# Designing a minibinder for NEDD8, swap by swap

The target is the ubiquitin-like protein NEDD8 from leotiomyceta.

Target sequence: MLIKVRTLTGKEIELDIESDYKVSQIKEKVEEKEGIPPVQQRLIYGGKQMVDDKTASEYQLEGGATLHLVLALRGGC

Starting binder: SQIEELERALRRFFANISGEISVMEFKMRKGDSEYTLVFNAVREGGRIRFMVYLESEDGEDFREVMEKEAKSNEEAVREIIREIERLLQ

The two are predicted to dock like this:
């Protein structure tokens, strides 16, 4: 399925994912396209942060879904 | 106060933003809880686009506080401080 990840600059990154992909795998695909390490990524869907161990199907992602990317510093700041 | 500390940090943060997204985090206490304010900002032309998120201590809750465009560093700082003061009441 094709989903979009939107950044602060308004850029939308299209990702082709499977319903059994974990959120951690989605973050890895974002890294491939944007060069941002997954540890610095926060993905927001439906106003909630997505958890790395959960899958796309657990968040009920469907084609055309838009995730929001927020950048953060590593933990232990 | 932690608001005065935040204001100083924000002035430094916005003084150094550029055409790439800049990030700052600021730890803030309310009652027995500690929260992290997460700032993302970028300068596009003469304007500043920024967002502010509130992250819970365990990192599982991530709430949008604001996302706005400002014409100046001072405007951005004032709007952020006003909103954070409202949240701490």
């Amino acid at each position: 399925m094709l989903i979009k990840v939107r950044t602060l600059t308004g850029k939308e990154i299209e990702l082709d994912i499977e319903s059994d992909y974990k959120v951690s795998q989605i973050k890895e695909k974002v890294e491939e396209k944007e060069g941002i390490p997954p540890v610095q990524q926060r993905l927001i869907y439906g106003g909630k942060q997505m958890v790395d161990d959960k899958t796309a199907s657990e968040y009920q992602l469907e084609g055309g879904a838009t995730l929001h990317l927020v950048l953060a510093l590593r933990g232990g700041c | 106060s932690q608001i005065e500390e935040l204001e100083r940090a924000l002035r430094r943060f916005f003084a150094n933003i550029s055409g790439e997204i800049s990030v700052m985090e600021f730890k803030m206490r309310k009652g027995d809880s500690e929260y992290t304010l997460v700032f993302n900002a970028v300068r596009e032309g003469g304007r500043i686009r920024f967002m502010v998120y509130l992250e819970s201590e365990d990192g599982e809750d991530f709430r949008e506080v604001m996302e706005k465009e400002a014409k100046s560093n001072e405007e951005a700082v004032r709007e952020i401080i006003r909103e954070i003061e409202r949240l701490l009441q």

Every structure here is a computer model, and every effect on binding is predicted from those models rather than measured.

## 1. M51R and E55H

Problem: On the binder's third strand, M51 packs against the target's L8 and V70, and E55 forms a salt bridge with its R42. Can the M51R/E55H mutant out-bind the starting design?

Solution: No, it is predicted to fall short, and the model cannot place it on the target with confidence. Pushing a charge between hydrophobic side chains and removing a salt bridge could both hurt. The starting design remains the parent.

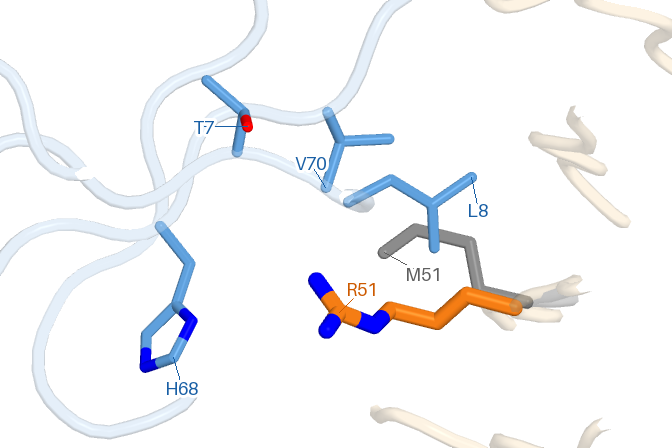
M51R near the target's L8, H68 and V70, with the old side chain gray, the new one orange and target residues blue. Dashes in these pictures mark polar contacts in a single prediction; the description keeps to bonds found in a majority of the models.

## 2. V23P

Problem: V23, on the binder's first strand, rests against the target's L71, A72 and L73. Is V23P good or bad for binding?

Solution: Good, the prediction says, and this mutant becomes the parent. Proline keeps all three contacts. Elsewhere, binder E25 gains a salt bridge to target R42, while binder E60 and F62 make backbone-to-backbone hydrogen bonds with target Q49 and G47, respectively. The benefit may come from a shift in how the binder sits.

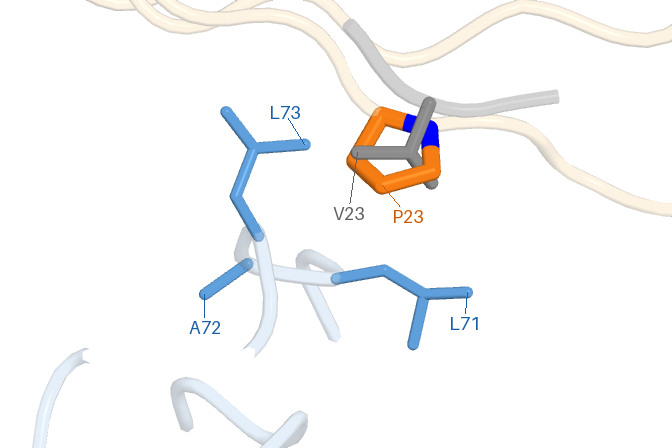
V23P beside the target's L71, A72 and L73.

## 3. I21L and E67L

Problem: The binder's loop residue I21 touches target L8, T9 and L71. E67, on its fourth strand, pairs with target R6 and packs against L8. Would I21L with E67L tighten or loosen the grip?

Solution: Loosen it, in the model. L21 loses T9, while L67 gives up the salt bridge and only grazes L8. These losses probably outweigh the relief of binder R49 no longer sitting near the like-charged R6. Neither swap is kept.

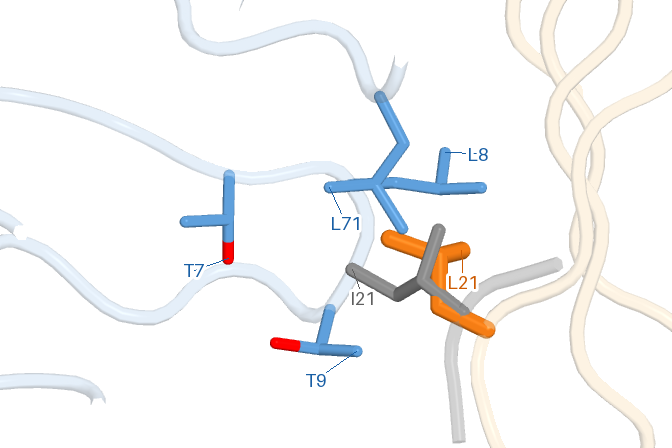
I21L with the target's T7, L8, T9 and L71.

## 4. R49I and E67H

Problem: Binder R49, on the third strand, packs against target L8 and T9 and hydrogen-bonds to L8's backbone, but lies near the positive R6. Binder E67 pairs with that R6 and touches L8. Can the R49I/E67H mutant out-bind the parent?

Solution: Yes, it is predicted to, and both swaps carry forward. I49 keeps the packing without the repulsion. H67 loses the salt bridge but touches L8 and hydrogen-bonds to its backbone. The pair seems to divide arginine's jobs between two better-suited residues, though their contributions cannot be separated.

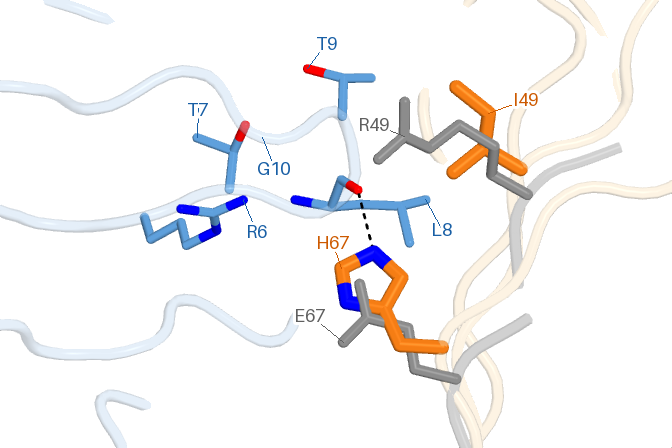
R49I and E67H around the target's R6, T7, L8, T9 and G10.

## 5. Y53W and F62W

Problem: Y53, on the binder's third strand, touches target V70. F62, on the fourth, packs against target R42 and I44 and shares a backbone hydrogen bond with G47. Good or bad for binding: Y53W with F62W?

Solution: Good, by a large predicted margin, making this the new parent. W53 covers I44, H68 and V70. W62 keeps the old contacts and adds Q49 and V70, while binder D61 now meets target K48. The broader rings probably bury more of the hydrophobic patch, enough to offset losing the salt bridges from binder E25 and E55 to R42.

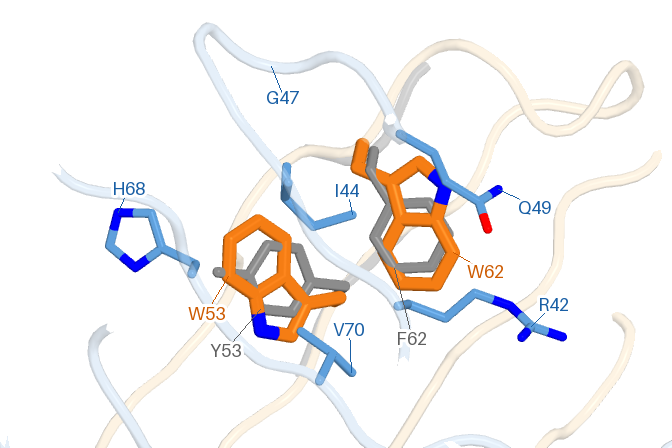
Y53W and F62W with the target's R42, I44, G47, Q49, H68 and V70.

## 6. M66L

Problem: M66 lies on the binder's fourth strand and has no consistent contact with the target. Would M66L tighten or loosen the grip?

Solution: Neither, the prediction suggests. Leucine also makes no lasting contact, so the interface probably has little way to sense the difference. The parent stays.

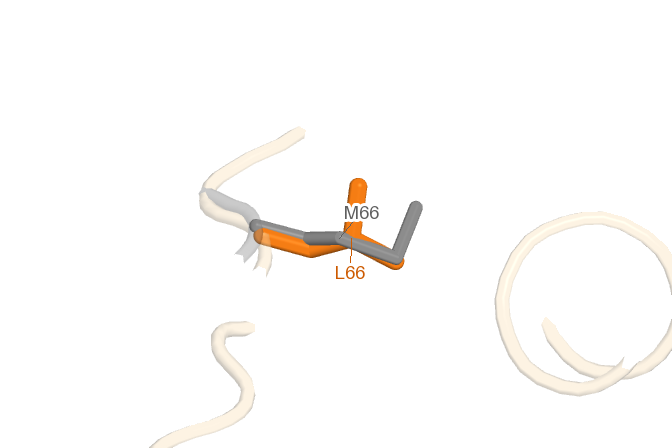
M66L, with no target residue near enough to draw.

## 7. N40F and D61S

Problem: N40, on the binder's second strand, touches target L71 and hydrogen-bonds to its backbone. The binder's loop residue D61 packs and forms a salt bridge with target K48. Can the N40F/D61S mutant out-bind the parent?

Solution: No, it falls far short in the prediction, with no reliable bound arrangement, and is dropped. Phenylalanine's side chain cannot supply that hydrogen bond, and serine has no charge to offer K48. Either loss could matter, as could the ring's bulk.

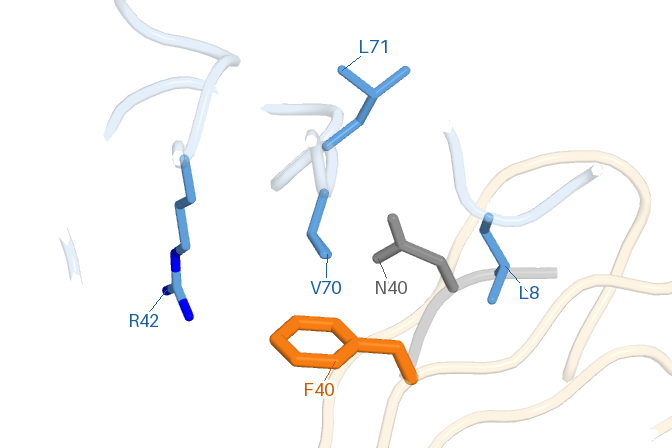
N40F near the target's L8, R42, V70 and L71.

## 8. P23Y

Problem: Binder P23 lies against the target's L71, A72 and L73. Is P23Y good or bad for binding?

Solution: Neither good nor bad, as modelled, so proline stays. Tyrosine keeps those contacts and reaches target Q40. Binder E25 also gains a hydrogen bond to target L73's backbone, and binder N40 touches target L8. The site apparently accepts very different rings, and the contacts don't explain why the extras bring no gain.

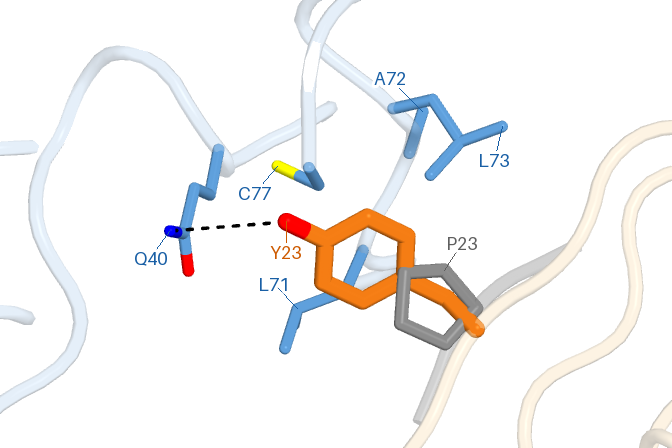
P23Y with the target's Q40, L71, A72, L73 and C77.

## 9. F50L and E60D

Problem: F50, on the binder's third strand, only brushes target L8. The binder's loop residue E60 shares a backbone hydrogen bond with target Q49. Would F50L with E60D tighten or loosen the grip?

Solution: Loosen it, the model predicts, so the parent stands. L50 still brushes L8, and D60 keeps the backbone bond while adding a salt bridge to target K48. The contacts don't account for the decline, but shrinking F50 might disturb the binder's own packing.

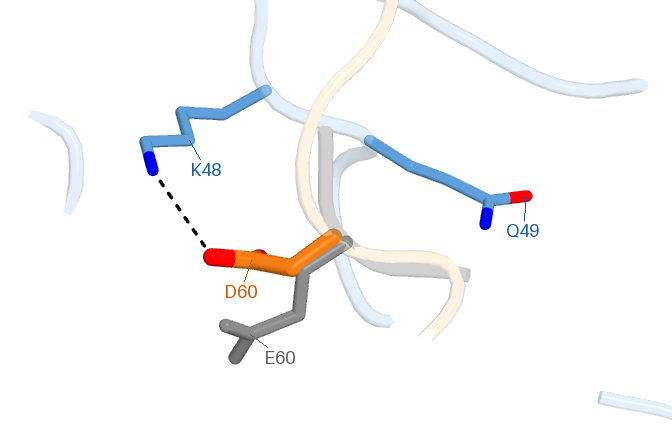
E60D beside the target's K48 and Q49.

## 10. E55R and E60N

Problem: Binder E55 now only skims target Q49, while binder E60 bonds to it backbone to backbone. Can the E55R/E60N mutant out-bind the parent?

Solution: No, it is a predicted tie, and the parent stays. R55 and N60 make the same contacts as before. Binder W62 gains a hydrogen bond to Q49, binder G59 loses one, and binder P23 slips off target L71. Neither negative charge seems essential, perhaps because neither was in a salt bridge.

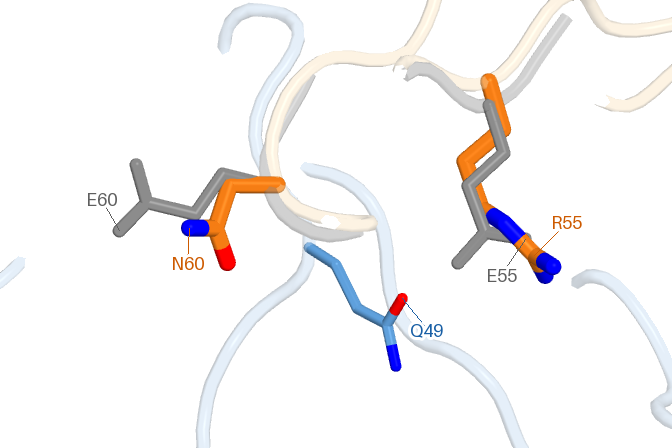
E55R and E60N near the target's Q49.

## 11. A41V and E60R

Problem: A41, on the binder's second strand, makes only glancing contact with target L8, and binder E60 holds target Q49 through the backbone. Good or bad for binding: A41V with E60R?

Solution: Bad, by prediction, and neither is kept. V41 still hardly meets L8, and R60 retains the backbone bond, so the contacts offer no explanation. Valine might crowd the binder's fold, or arginine might be unwelcome in a loop facing target K48.

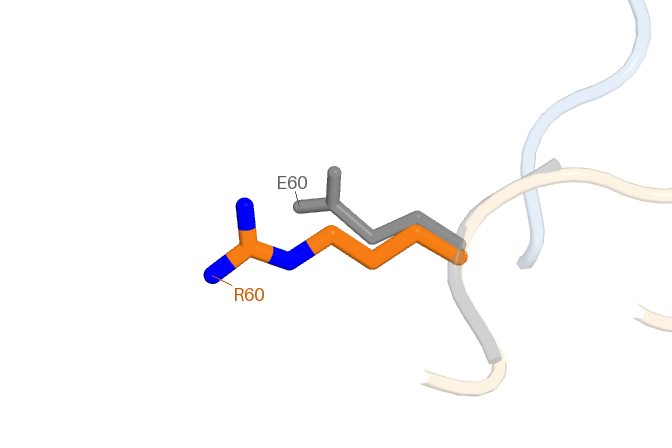
E60R, with no target residue within drawing range.

## 12. E44L and M51V

Problem: E44, on the binder's second strand, grazes target T9, while binder M51 spans target L8 and V70. Would E44L with M51V tighten or loosen the grip?

Solution: Loosen it, according to the model, so both are discarded. L44 does no more than graze T9, and V51 keeps L8 but loses V70. Valine is probably too short to span the two, although E44L may share the blame.

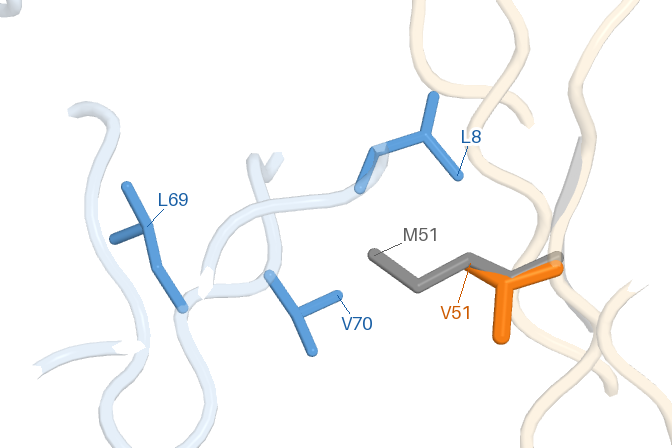
M51V with the target's L8, L69 and V70.

## 13. M51I and W62I

Problem: Binder M51 touches target L8 and V70, and binder W62 covers target R42, I44, Q49 and V70. Can the M51I/W62I mutant out-bind the parent?

Solution: No, predicted binding falls a long way, and the parent stays. I51 reaches only L8. I62 packs against only I44, though its backbone bond to target G47 survives. Binder E25 and E55 regain salt bridges to R42, and E55 hydrogen-bonds to Q49, but these polar contacts apparently cannot replace the lost packing.

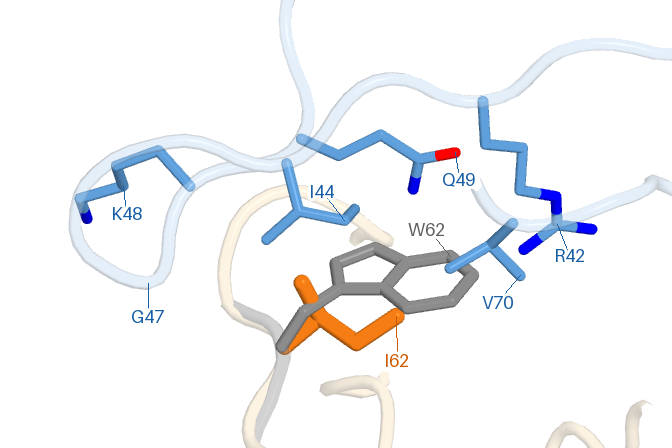
W62I with the target's R42, I44, G47, K48, Q49 and V70.

## 14. H67L

Problem: Binder H67 packs against target L8 and hydrogen-bonds to its backbone. Is H67L good or bad for binding?

Solution: Bad, with a large predicted loss, so histidine stays. Leucine cannot make the side-chain hydrogen bond and scarcely reaches L8. Because this swap comes alone, the loss traces to position 67, which seems to need a polar partner for the target's loop backbone.

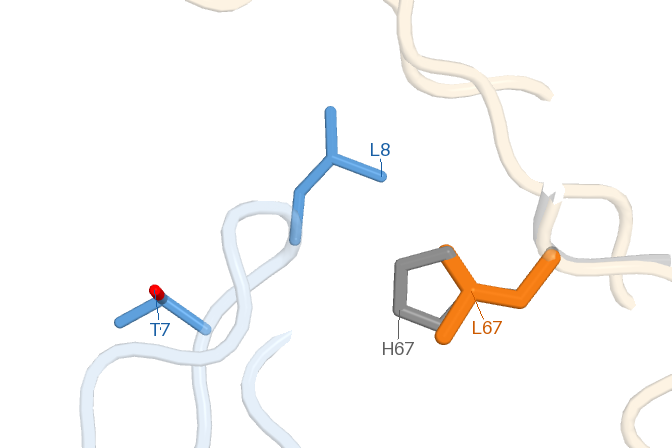
H67L beside the target's T7 and L8.

## 15. E55P and E60Q

Problem: Binder E55 lightly touches target Q49 from the third strand, and binder E60 bonds to Q49's backbone. Would E55P with E60Q tighten or loosen the grip?

Solution: Loosen it sharply, the prediction says, and the mutant is set aside. Q60 keeps the backbone bond, but P55 has no stable target contact, and binder M51 loses target V70. Proline lacks a backbone NH and may distort the strand carrying M51 and W53, though E60Q cannot be ruled out.

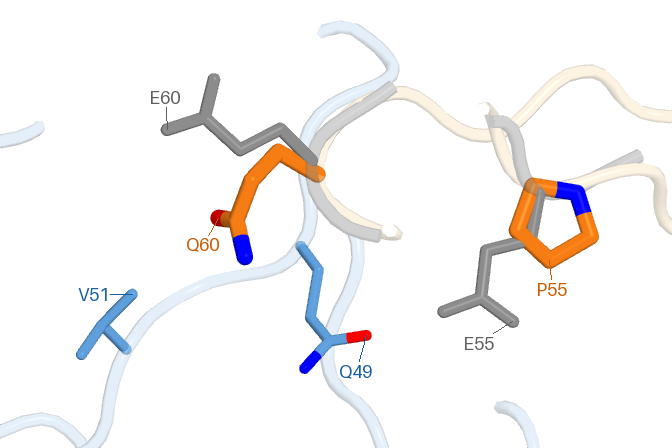
E55P and E60Q near the target's Q49 and V51.

## 16. E25A and E55D

Problem: E25, on the binder's first strand, skims target A72 and L73, and binder E55 skims target Q49. Can the E25A/E55D mutant out-bind the parent?

Solution: No, it is predicted to fall well short and is not kept. A25 only brushes L73. D55 gains a salt bridge to target R42, but binder M51 loses target V70, and binder G59 and E60 lose their hydrogen bonds to Q49. The shorter acid may reach R42 by pulling its surroundings out of place, though E25A could contribute too.

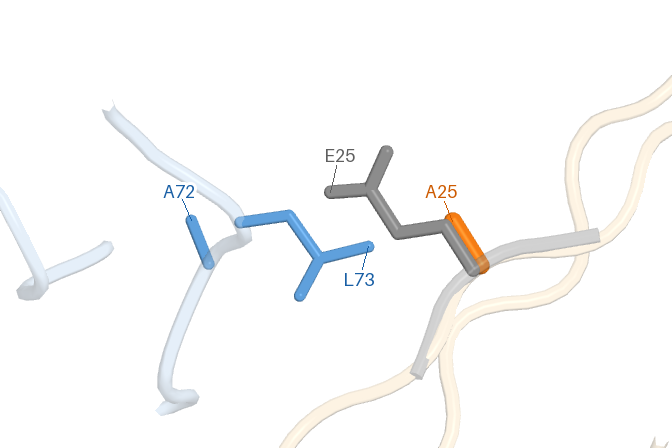
E25A beside the target's A72 and L73.

## 17. E25H

Problem: Binder E25 makes only faint contact with target A72 and L73. Good or bad for binding: E25H?

Solution: Neither, in the prediction, so the parent stays. Histidine packs against both residues and hydrogen-bonds to L73's backbone. Extra contacts with this probably flexible target tail may be worth little, as P23Y also suggests.

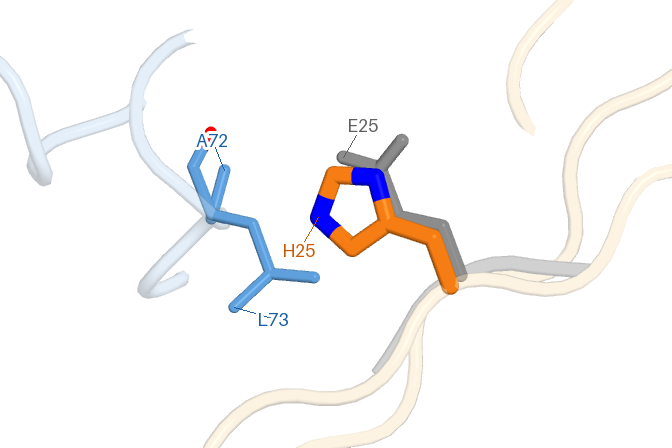
E25H with the target's A72 and L73.

## What NEDD8 wants from a binder

The best design is mutant 5, which carries V23P, R49I, Y53W, F62W and E67H. It has a confidently modelled interface and is predicted to bind far better than the starting design.

Final binder: SQIEELERALRRFFANISGEISPMEFKMRKGDSEYTLVFNAVREGGRIIFMVWLESEDGEDWREVMHKEAKSNEEAVREIIREIERLLQ

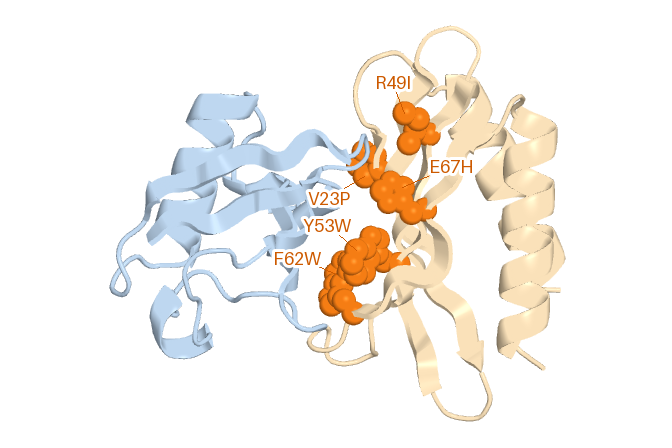
The final complex, with the target pale blue, the binder pale orange and the side chains that differ from the start as orange spheres.

The predictions favor broad hydrophobic cover of the target's L8, I44 and V70. Tryptophans at binder positions 53 and 62, introduced together, cover I44 and V70, and the long M51 links V70 to L8. Binder I21, V42 and I49 surround L8, while proline or tyrosine at 23 lies along the target's tail.

Around that patch, the favored design has well-placed polar contacts. Binder H67 and N40 hydrogen-bond to the backbones of target L8 and L71, and binder D61 pairs with target K48. The binder's backbone at 59, 60 and 62 holds target Q49 and G47.

The predictions argue most directly against leucine at binder position 67. Paired swaps also caution against shorter or charged residues at 51, a smaller side chain at 62, proline or aspartate at 55, and removing the polar contacts at 40 and 61. Above all, they discourage trading central packing for salt bridges to the target's R42.